# Nanobody substitutions against a DUF2513 protein

The target is a DUF2513 domain-containing protein from an unclassified Bradyrhizobium.

Target sequence: MTRNMDTIRTLLLRLEALPIPTGAPFVLIDGNSEGVKVLADEDPRDLTYHLGLLKDKGLITSPGTNNMDSRIRFSGLSWDGYDFLDSVRDDKIWLKTKGAVERAGGFTLDLIIDLAKGFLKKQIENQTGIKL

Starting nanobody, numbered sequentially like the target: QVQLQESGGGLVQAGGSLRLSCTTSGLDISRASLSWFRQAPGEEREFVGAIISGEPDPDYADSVKGRFTISRDNAKNTFYLQMNSLKTEDTAVYYCAATTKSTWFLEAEYDYWGQGTQVTVSS

Backbone model:
Amino acid sequence: MTRNMDTIRTLLLRLEALPIPTGAPFVLIDGNSEGVKVLADEDPRDLTYHLGLLKDKGLITSPGTNNMDSRIRFSGLSWDGYDFLDSVRDDKIWLKTKGAVERAGGFTLDLIIDLAKGFLKKQIENQTGIKL
Amino acid sequence: QVQLQESGGGLVQAGGSLRLSCTTSGLDISRASLSWFRQAPGEEREFVGAIISGEPDPDYADSVKGRFTISRDNAKNTFYLQMNSLKTEDTAVYYCAATTKSTWFLEAEYDYWGQGTQVTVSS
């Protein structure tokens, strides 16, 4: 399993839309869960791996202590998760961000966020004429 | 055929206690995730609490934590909701639900549901 930033973005979009039952403190999810695995050709093990990365980086809120299984307690996106997702929500911004990261020869989450925010700022300036 | 049947509902005064039972047939509850939900008229169904397969402790909604306790009796294929310190806002139809899937969380993923039992808490 290797880290794939398209998968990270896709999972955050899906998790944002996940219907947590009213009153539930969390749901248990993995790569097989409805709303996590959407396409038939997605590998549930790869999705589970990426859910773990989201938790470890603090992009999602995961209450309590981990059990010995691979399921993740999920209660919502964190502020950092929203900050990342909002920066890369636009497909054109995401494409530009990935291109810049690949040319740099590697990436960190902080670099991705900084690049995406820079491209988003320029896009807003071009669309509105307002200098930010 | 898997069947779940709630019992033990009724009228109780605020501050009182009530125990709901969910009797199951055709299901090995020792390997299932077992949940209680409730729905007041005109409201969305809401989570109350669960025993989740593979998890050490039951989990509860914040609104009932410390007042309600879920337990099970595998020999009787029955699980329970002990409700203490009842409040008028606990008035609802209570449903038991179960699944044998490895993932628990969404109402759509519970395979089996009871018919519901009314709990009414009077002031």

All structures and outcomes here are computed predictions, not experimental measurements.

## Round 1

Problem: Is the T103N+E109L variant worth synthesizing if the goal is tighter binding?

Solution: No, it is predicted to bind far worse. In the binder's CDR3 loop, Thr103 only grazes the target, while Glu109 hydrogen-bonds to the backbone of target Glu34. Leucine would remove the repulsion between these glutamates, but its side chain cannot hydrogen-bond. The variant has no reliable predicted placement, so the cause is uncertain.

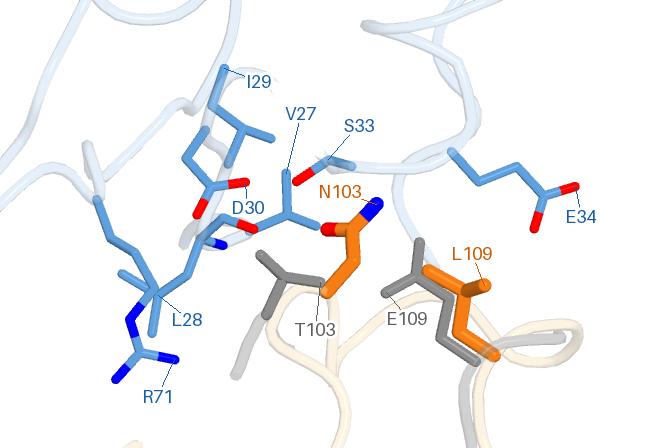
T103N+E109L near target Leu28, Ser33 and Glu34, with old side chains gray, new ones orange and target residues blue. The close-ups each come from a single predicted structure, whose polar contacts are dashed; the description keeps to bonds found in a majority of the models.

## Round 2

Problem: If G54S+L106G is made, would you expect a stronger or weaker binder?

Solution: Much weaker, by prediction. Binder Gly54 in CDR2 has no steady contact, and Leu106 in CDR3 only brushes target Pro19, Pro21 and Glu34. These contacts do not explain why the variant lacks a convincing bound model. Removing one glycine and adding another may alter the loops' shapes.

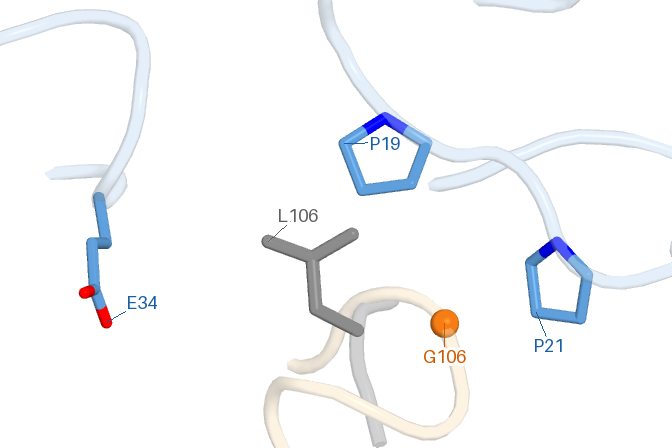
L106G beside target Pro19, Pro21 and Glu34.

## Round 3

Problem: Does G54L+S102V strengthen the binder's hold on the target?

Solution: No, predicted binding gets far weaker, and no dependable complex emerges. Binder Ser102 in CDR3 originally hydrogen-bonds through its backbone to target Arg71. Branched valine might disturb that geometry, or leucine might not fit where Gly54 sits.

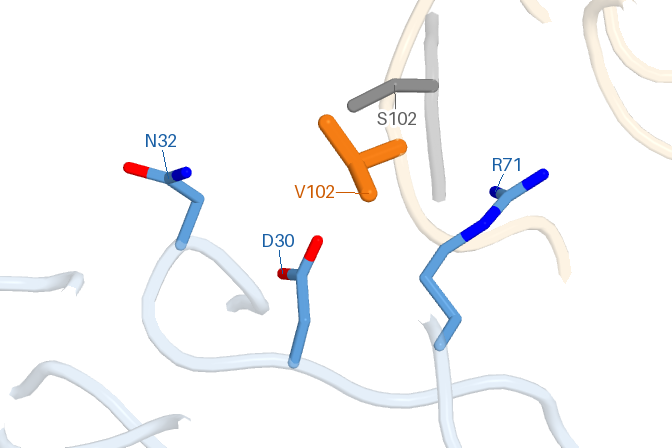
S102V near target Asp30, Asn32 and Arg71.

## Round 4

Problem: For binding, is P56I+D59W an improvement or a regression over the best design so far?

Solution: A large predicted regression. In the starting CDR2, Pro56 skims target Asn67 and Asp59 rests against target Phe26. Losing proline may loosen the loop, and tryptophan may crowd the target's ring, but the variant's position is too uncertain to tell.

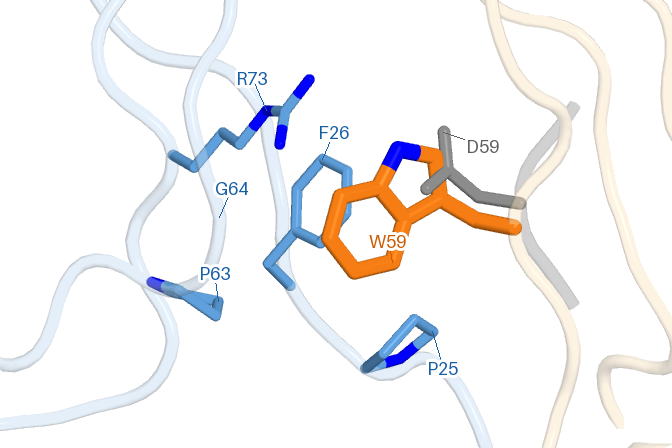
D59W near target Pro25, Phe26 and Arg73.

## Round 5

Problem: What is the verdict on S53W+P56L: tighter, looser or the same binding?

Solution: Far looser in the prediction, with no trustworthy bound arrangement. The backbone of binder Ser53 in CDR2 originally hydrogen-bonds to target Arg71. Adding a bulky ring there while removing a nearby proline could pull that backbone out of position.

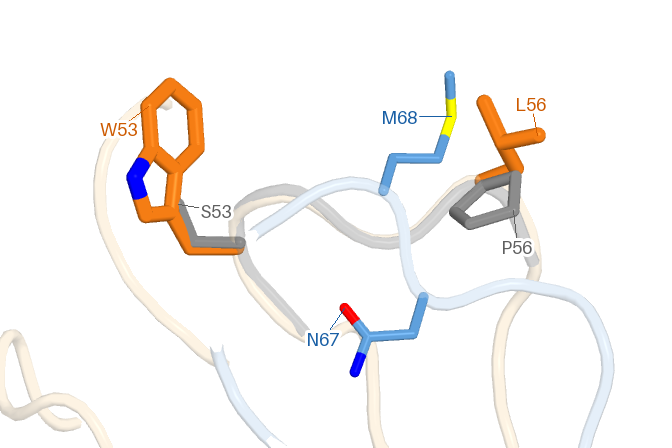
S53W+P56L beside target Asn67 and Met68.

## Round 6

Problem: Does E55F+T103N favor or disfavor binding to the target?

Solution: It strongly disfavors modelled binding. Binder Glu55 in CDR2 forms a salt bridge with target Arg73, although it also lies near the like charge of target Asp69. Phenylalanine gives up that bridge, which may matter. However, the variant cannot be placed reliably, and T103N could also be responsible.

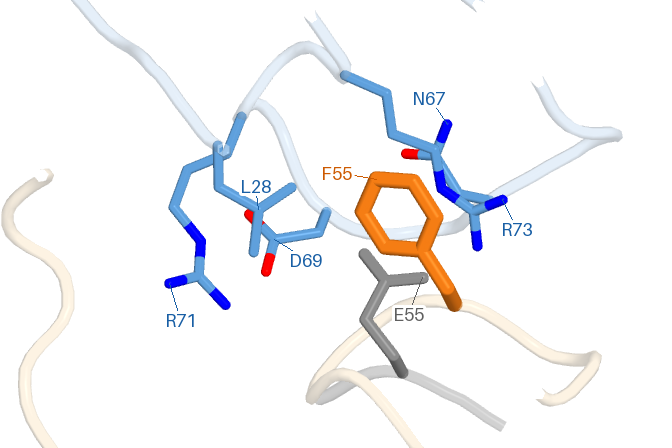
E55F among target Asp69, Arg71 and Arg73.

## Round 7

Problem: Would F105I+E109H be worth making for tighter binding?

Solution: No, it is expected to bind much worse, so the starting design stays. In CDR3, Phe105 lies against target Val27 and Glu109 bonds to the backbone of target Glu34. Both contacts could be disturbed, but no credible complex is available to show how.

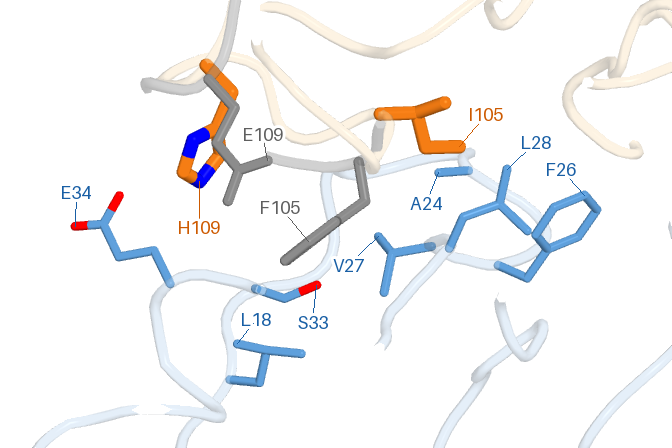
F105I+E109H near target Val27, Ser33 and Glu34.

## Round 8

Problem: With S53E+W104A, would you call the result a stronger or weaker binder?

Solution: Stronger, as predicted, and both substitutions carry forward. Binder Trp104 in CDR3 leans on target Phe26 and Leu28, whereas Ala104 makes a backbone-to-backbone hydrogen bond with that leucine. A small side chain plausibly lets the loop approach the target strand.

Binder Glu53 keeps the backbone bond to target Arg71 and brings negative charge near it. Elsewhere, binder Glu55 gains a salt bridge with that arginine, while binder Ile52 loses contact with target Leu28. Neither substitution can be credited alone.

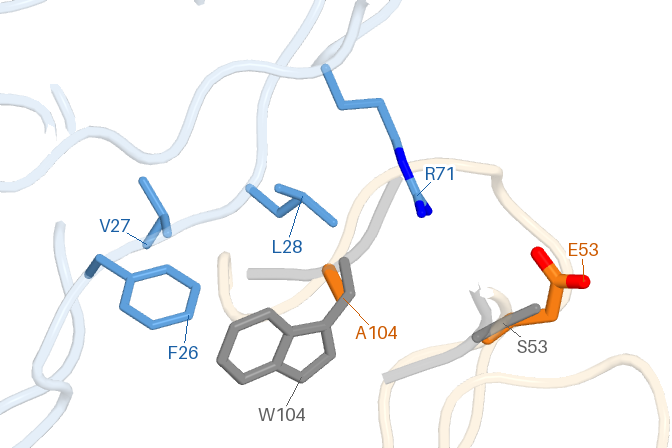
S53E+W104A with target Phe26, Leu28 and Arg71.

## Round 9

Problem: Does F105I+D-for-E exchange at 109, that is, F105I+E109D, strengthen the binder's grip?

Solution: Yes, computed binding strengthens, making this the best design so far. Binder Ile105 keeps phenylalanine's contacts with target Phe26 and Val27, suggesting that this hydrophobic patch needs no aromatic partner there. The shorter Asp109 still touches target Ser33 and bonds to the backbone of target Glu34, but no longer packs against that glutamate. Binder Leu106 gains contact with target Pro19.

F105I also appears in round 7, but both its partner and the background differ, so the comparison isolates nothing.

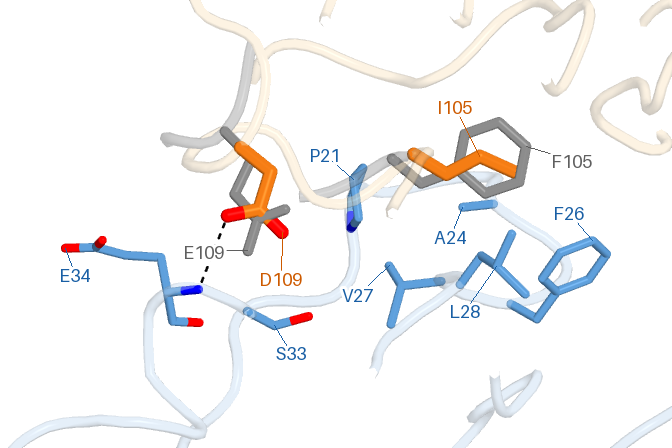
F105I+E109D beside target Phe26, Val27, Ser33 and Glu34.

## Round 10

Problem: Is T103S+I105T an improvement or a regression over the best design so far?

Solution: A large regression in predicted binding. Binder Ser103 trades threonine's contacts with target Leu28 and Ile29 for packing and a hydrogen bond with target Ser33. Binder Thr105 keeps target Val27, loses target Phe26 and bonds to the backbone of target Leu28.

Meanwhile, binder Ala104 loses its backbone bond, and binder Leu106 and Ala108 lose their packing against target Pro19 and Glu34, respectively. Polar Thr105 may compete with Ala104 for the target backbone, so new hydrogen bonds can come at a cost.

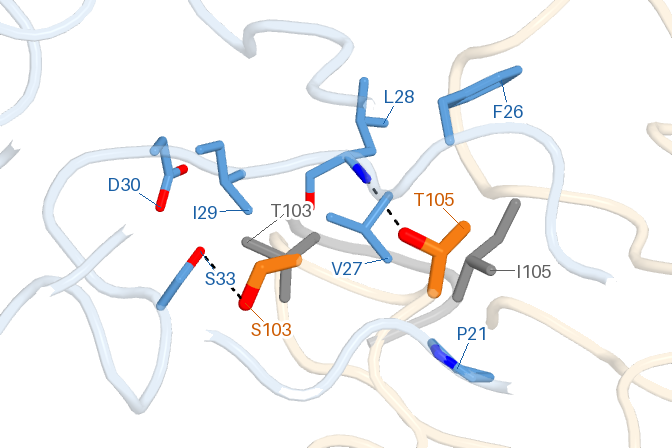
T103S+I105T near target Phe26, Val27, Leu28 and Ser33.

## Round 11

Problem: Does D59W+S102G give tighter, looser or the same binding?

Solution: Much looser, by computation, with no well-defined complex. Beforehand, binder Asp59 meets target Phe26, and binder Ser102 hydrogen-bonds to target Asp30 as well as Arg71. Glycine removes the hydroxyl and adds flexibility, while tryptophan may again be too large. Either could account for the loss.

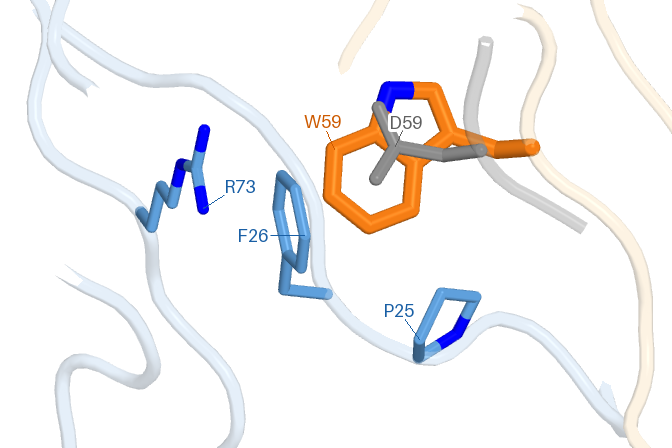
D59W beside target Pro25, Phe26 and Arg73.

## Round 12

Problem: Would you say I105P+D109G favors or disfavors binding?

Solution: It is predicted to disfavor binding heavily, and the binder's placement becomes unreliable. Binder Ile105 normally covers target Phe26 and Val27, and proline could distort the backbone next to the Ala104 bond. Glycine also removes the side chain with which binder Asp109 reaches target Ser33 and Glu34.

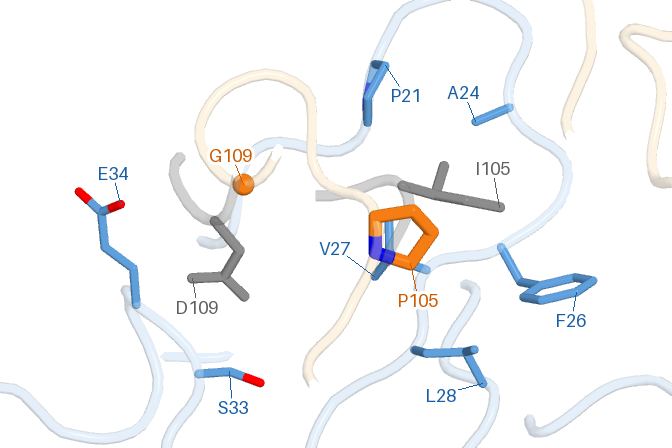
I105P+D109G near target Phe26, Val27, Ser33 and Glu34.

## Round 13

Problem: If tighter binding is the goal, is T103S+D109E worth synthesizing?

Solution: Likely yes: predicted binding improves, and both substitutions are kept. Binder Ser103 again exchanges contacts with target Leu28 and Ile29 for a hydrogen bond to target Ser33. The restored Glu109 keeps aspartate's contacts and also packs against target Glu34, perhaps offsetting their like charges.

Serine is evidently acceptable at 103 here, which points toward I105T as the trouble in round 10 without proving it.

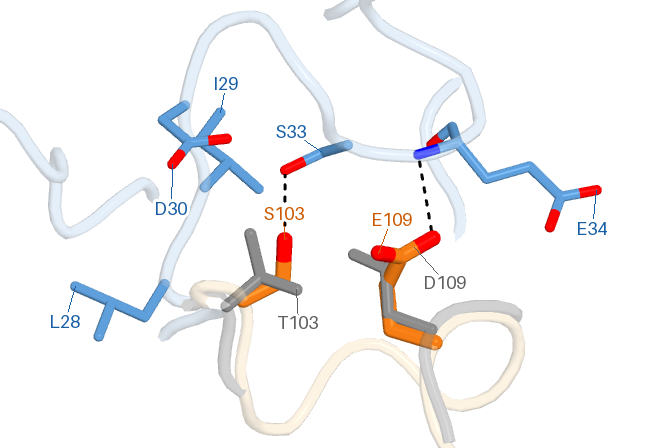
T103S+D109E with target Leu28, Ile29, Ser33 and Glu34.

## Round 14

Problem: Would S102Q+L106M make a stronger or weaker binder?

Solution: A far weaker one, in the model. Binder Gln102 retains the backbone bond to target Arg71 but loses serine's bond to target Asp30. Binder Met106 keeps target Leu18 and Val27 while swapping target Pro19 for Ile29. Binder Ala104, Ala108 and Glu109 each lose packing too, suggesting that the longer side chains unsettle CDR3.

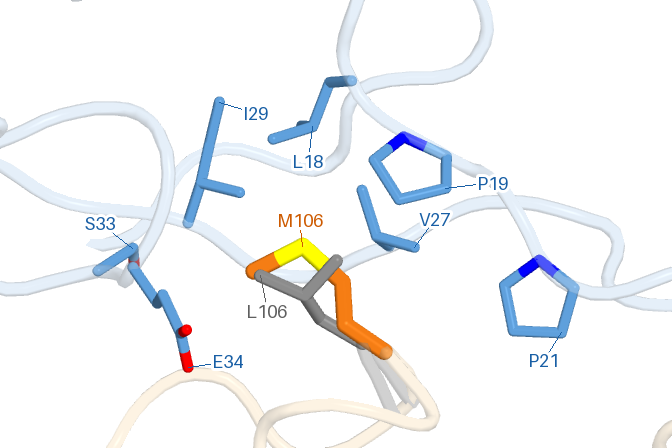
L106M among target Leu18, Pro19, Val27 and Ile29.

## Round 15

Problem: Does E53Y+E107F strengthen how the binder holds the target?

Solution: No, predicted binding weakens greatly. Binder Glu107 in CDR3 hardly reaches target Pro21, whereas Phe107 lies against target Pro25, Phe26 and Val27. However, binder Tyr53 loses the backbone bond to target Arg71, and the whole binder shifts.

Binder Ile52 moves from target Phe26 to Leu28, and binder Ile105 gains target Leu18 and Ile29. Binder Phe37 leaves target Pro21, and binder Ser102 loses its bond to target Asp30. The new hydrophobic contacts apparently cannot repay these losses.

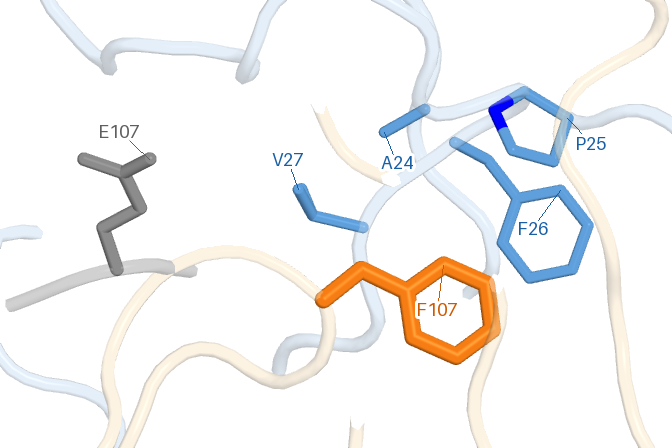
E107F near target Pro25, Phe26 and Val27, with the old binder laid onto the new pose.

## Round 16

Problem: Against the best design so far, is S102W+L106T an improvement or a regression?

Solution: A large predicted regression, without a dependable bound structure. Tryptophan may be too bulky where binder Ser102 bonds to target Asp30 and Arg71. Threonine is shorter and more polar than binder Leu106, and probably suits target Leu18, Pro19 and Val27 less well.

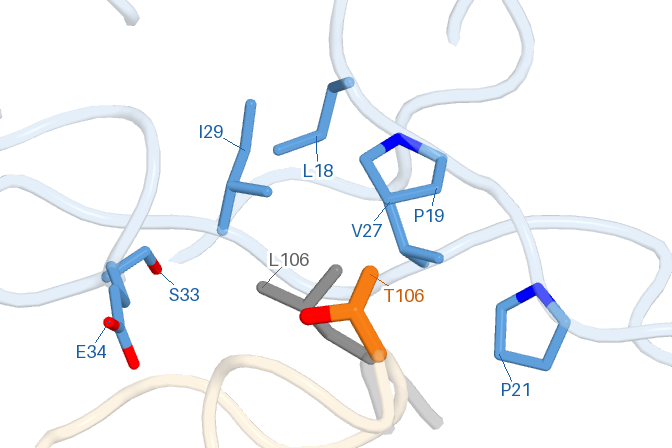
L106T beside target Leu18, Pro19 and Val27.

## What the target wants from a binder

The overall best design comes from round 13. It carries S53E+T103S+W104A+F105I and is predicted to bind far better than the start.

Final sequence: QVQLQESGGGLVQAGGSLRLSCTTSGLDISRASLSWFRQAPGEEREFVGAIIEGEPDPDYADSVKGRFTISRDNAKNTFYLQMNSLKTEDTAVYYCAATTKSSAILEAEYDYWGQGTQVTVSS

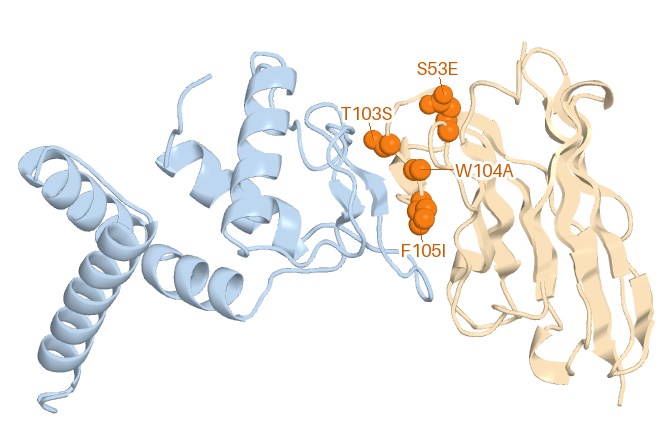
The final complex, with the target pale blue, the binder pale orange and the side chains that differ from the start as orange spheres.

The predictions favor a CDR3 that lies closely along the target strand from Val27 to Ile29. In the binder, that means small Ala104 for backbone pairing, with hydrophobic Ile105 and Leu106 against the patch around target Val27. Small polar Ser102 and Ser103 bond to target Asp30 and Ser33, and an acidic residue at 109 bonds to the backbone of target Glu34.

In CDR2, the favored design has Glu53 and Glu55 facing target Arg71 and Arg73, with Ile52 and Asp59 against target Phe26. Binder framework residues Phe37, Glu44, Glu46, Phe47 and Ala61 hold the target loop from Pro21 to Pro25, though alternatives there are untested.

The predictions argue against large aromatics at binder positions 53, 55, 59 and 107, against threonine or proline at 105, and against replacing Gly54, Pro56, Ser102 or Leu106. Since all substitutions come in pairs, these warnings are inferences. Overall, the predictions favor preserving the backbone hydrogen bonds over adding bulk.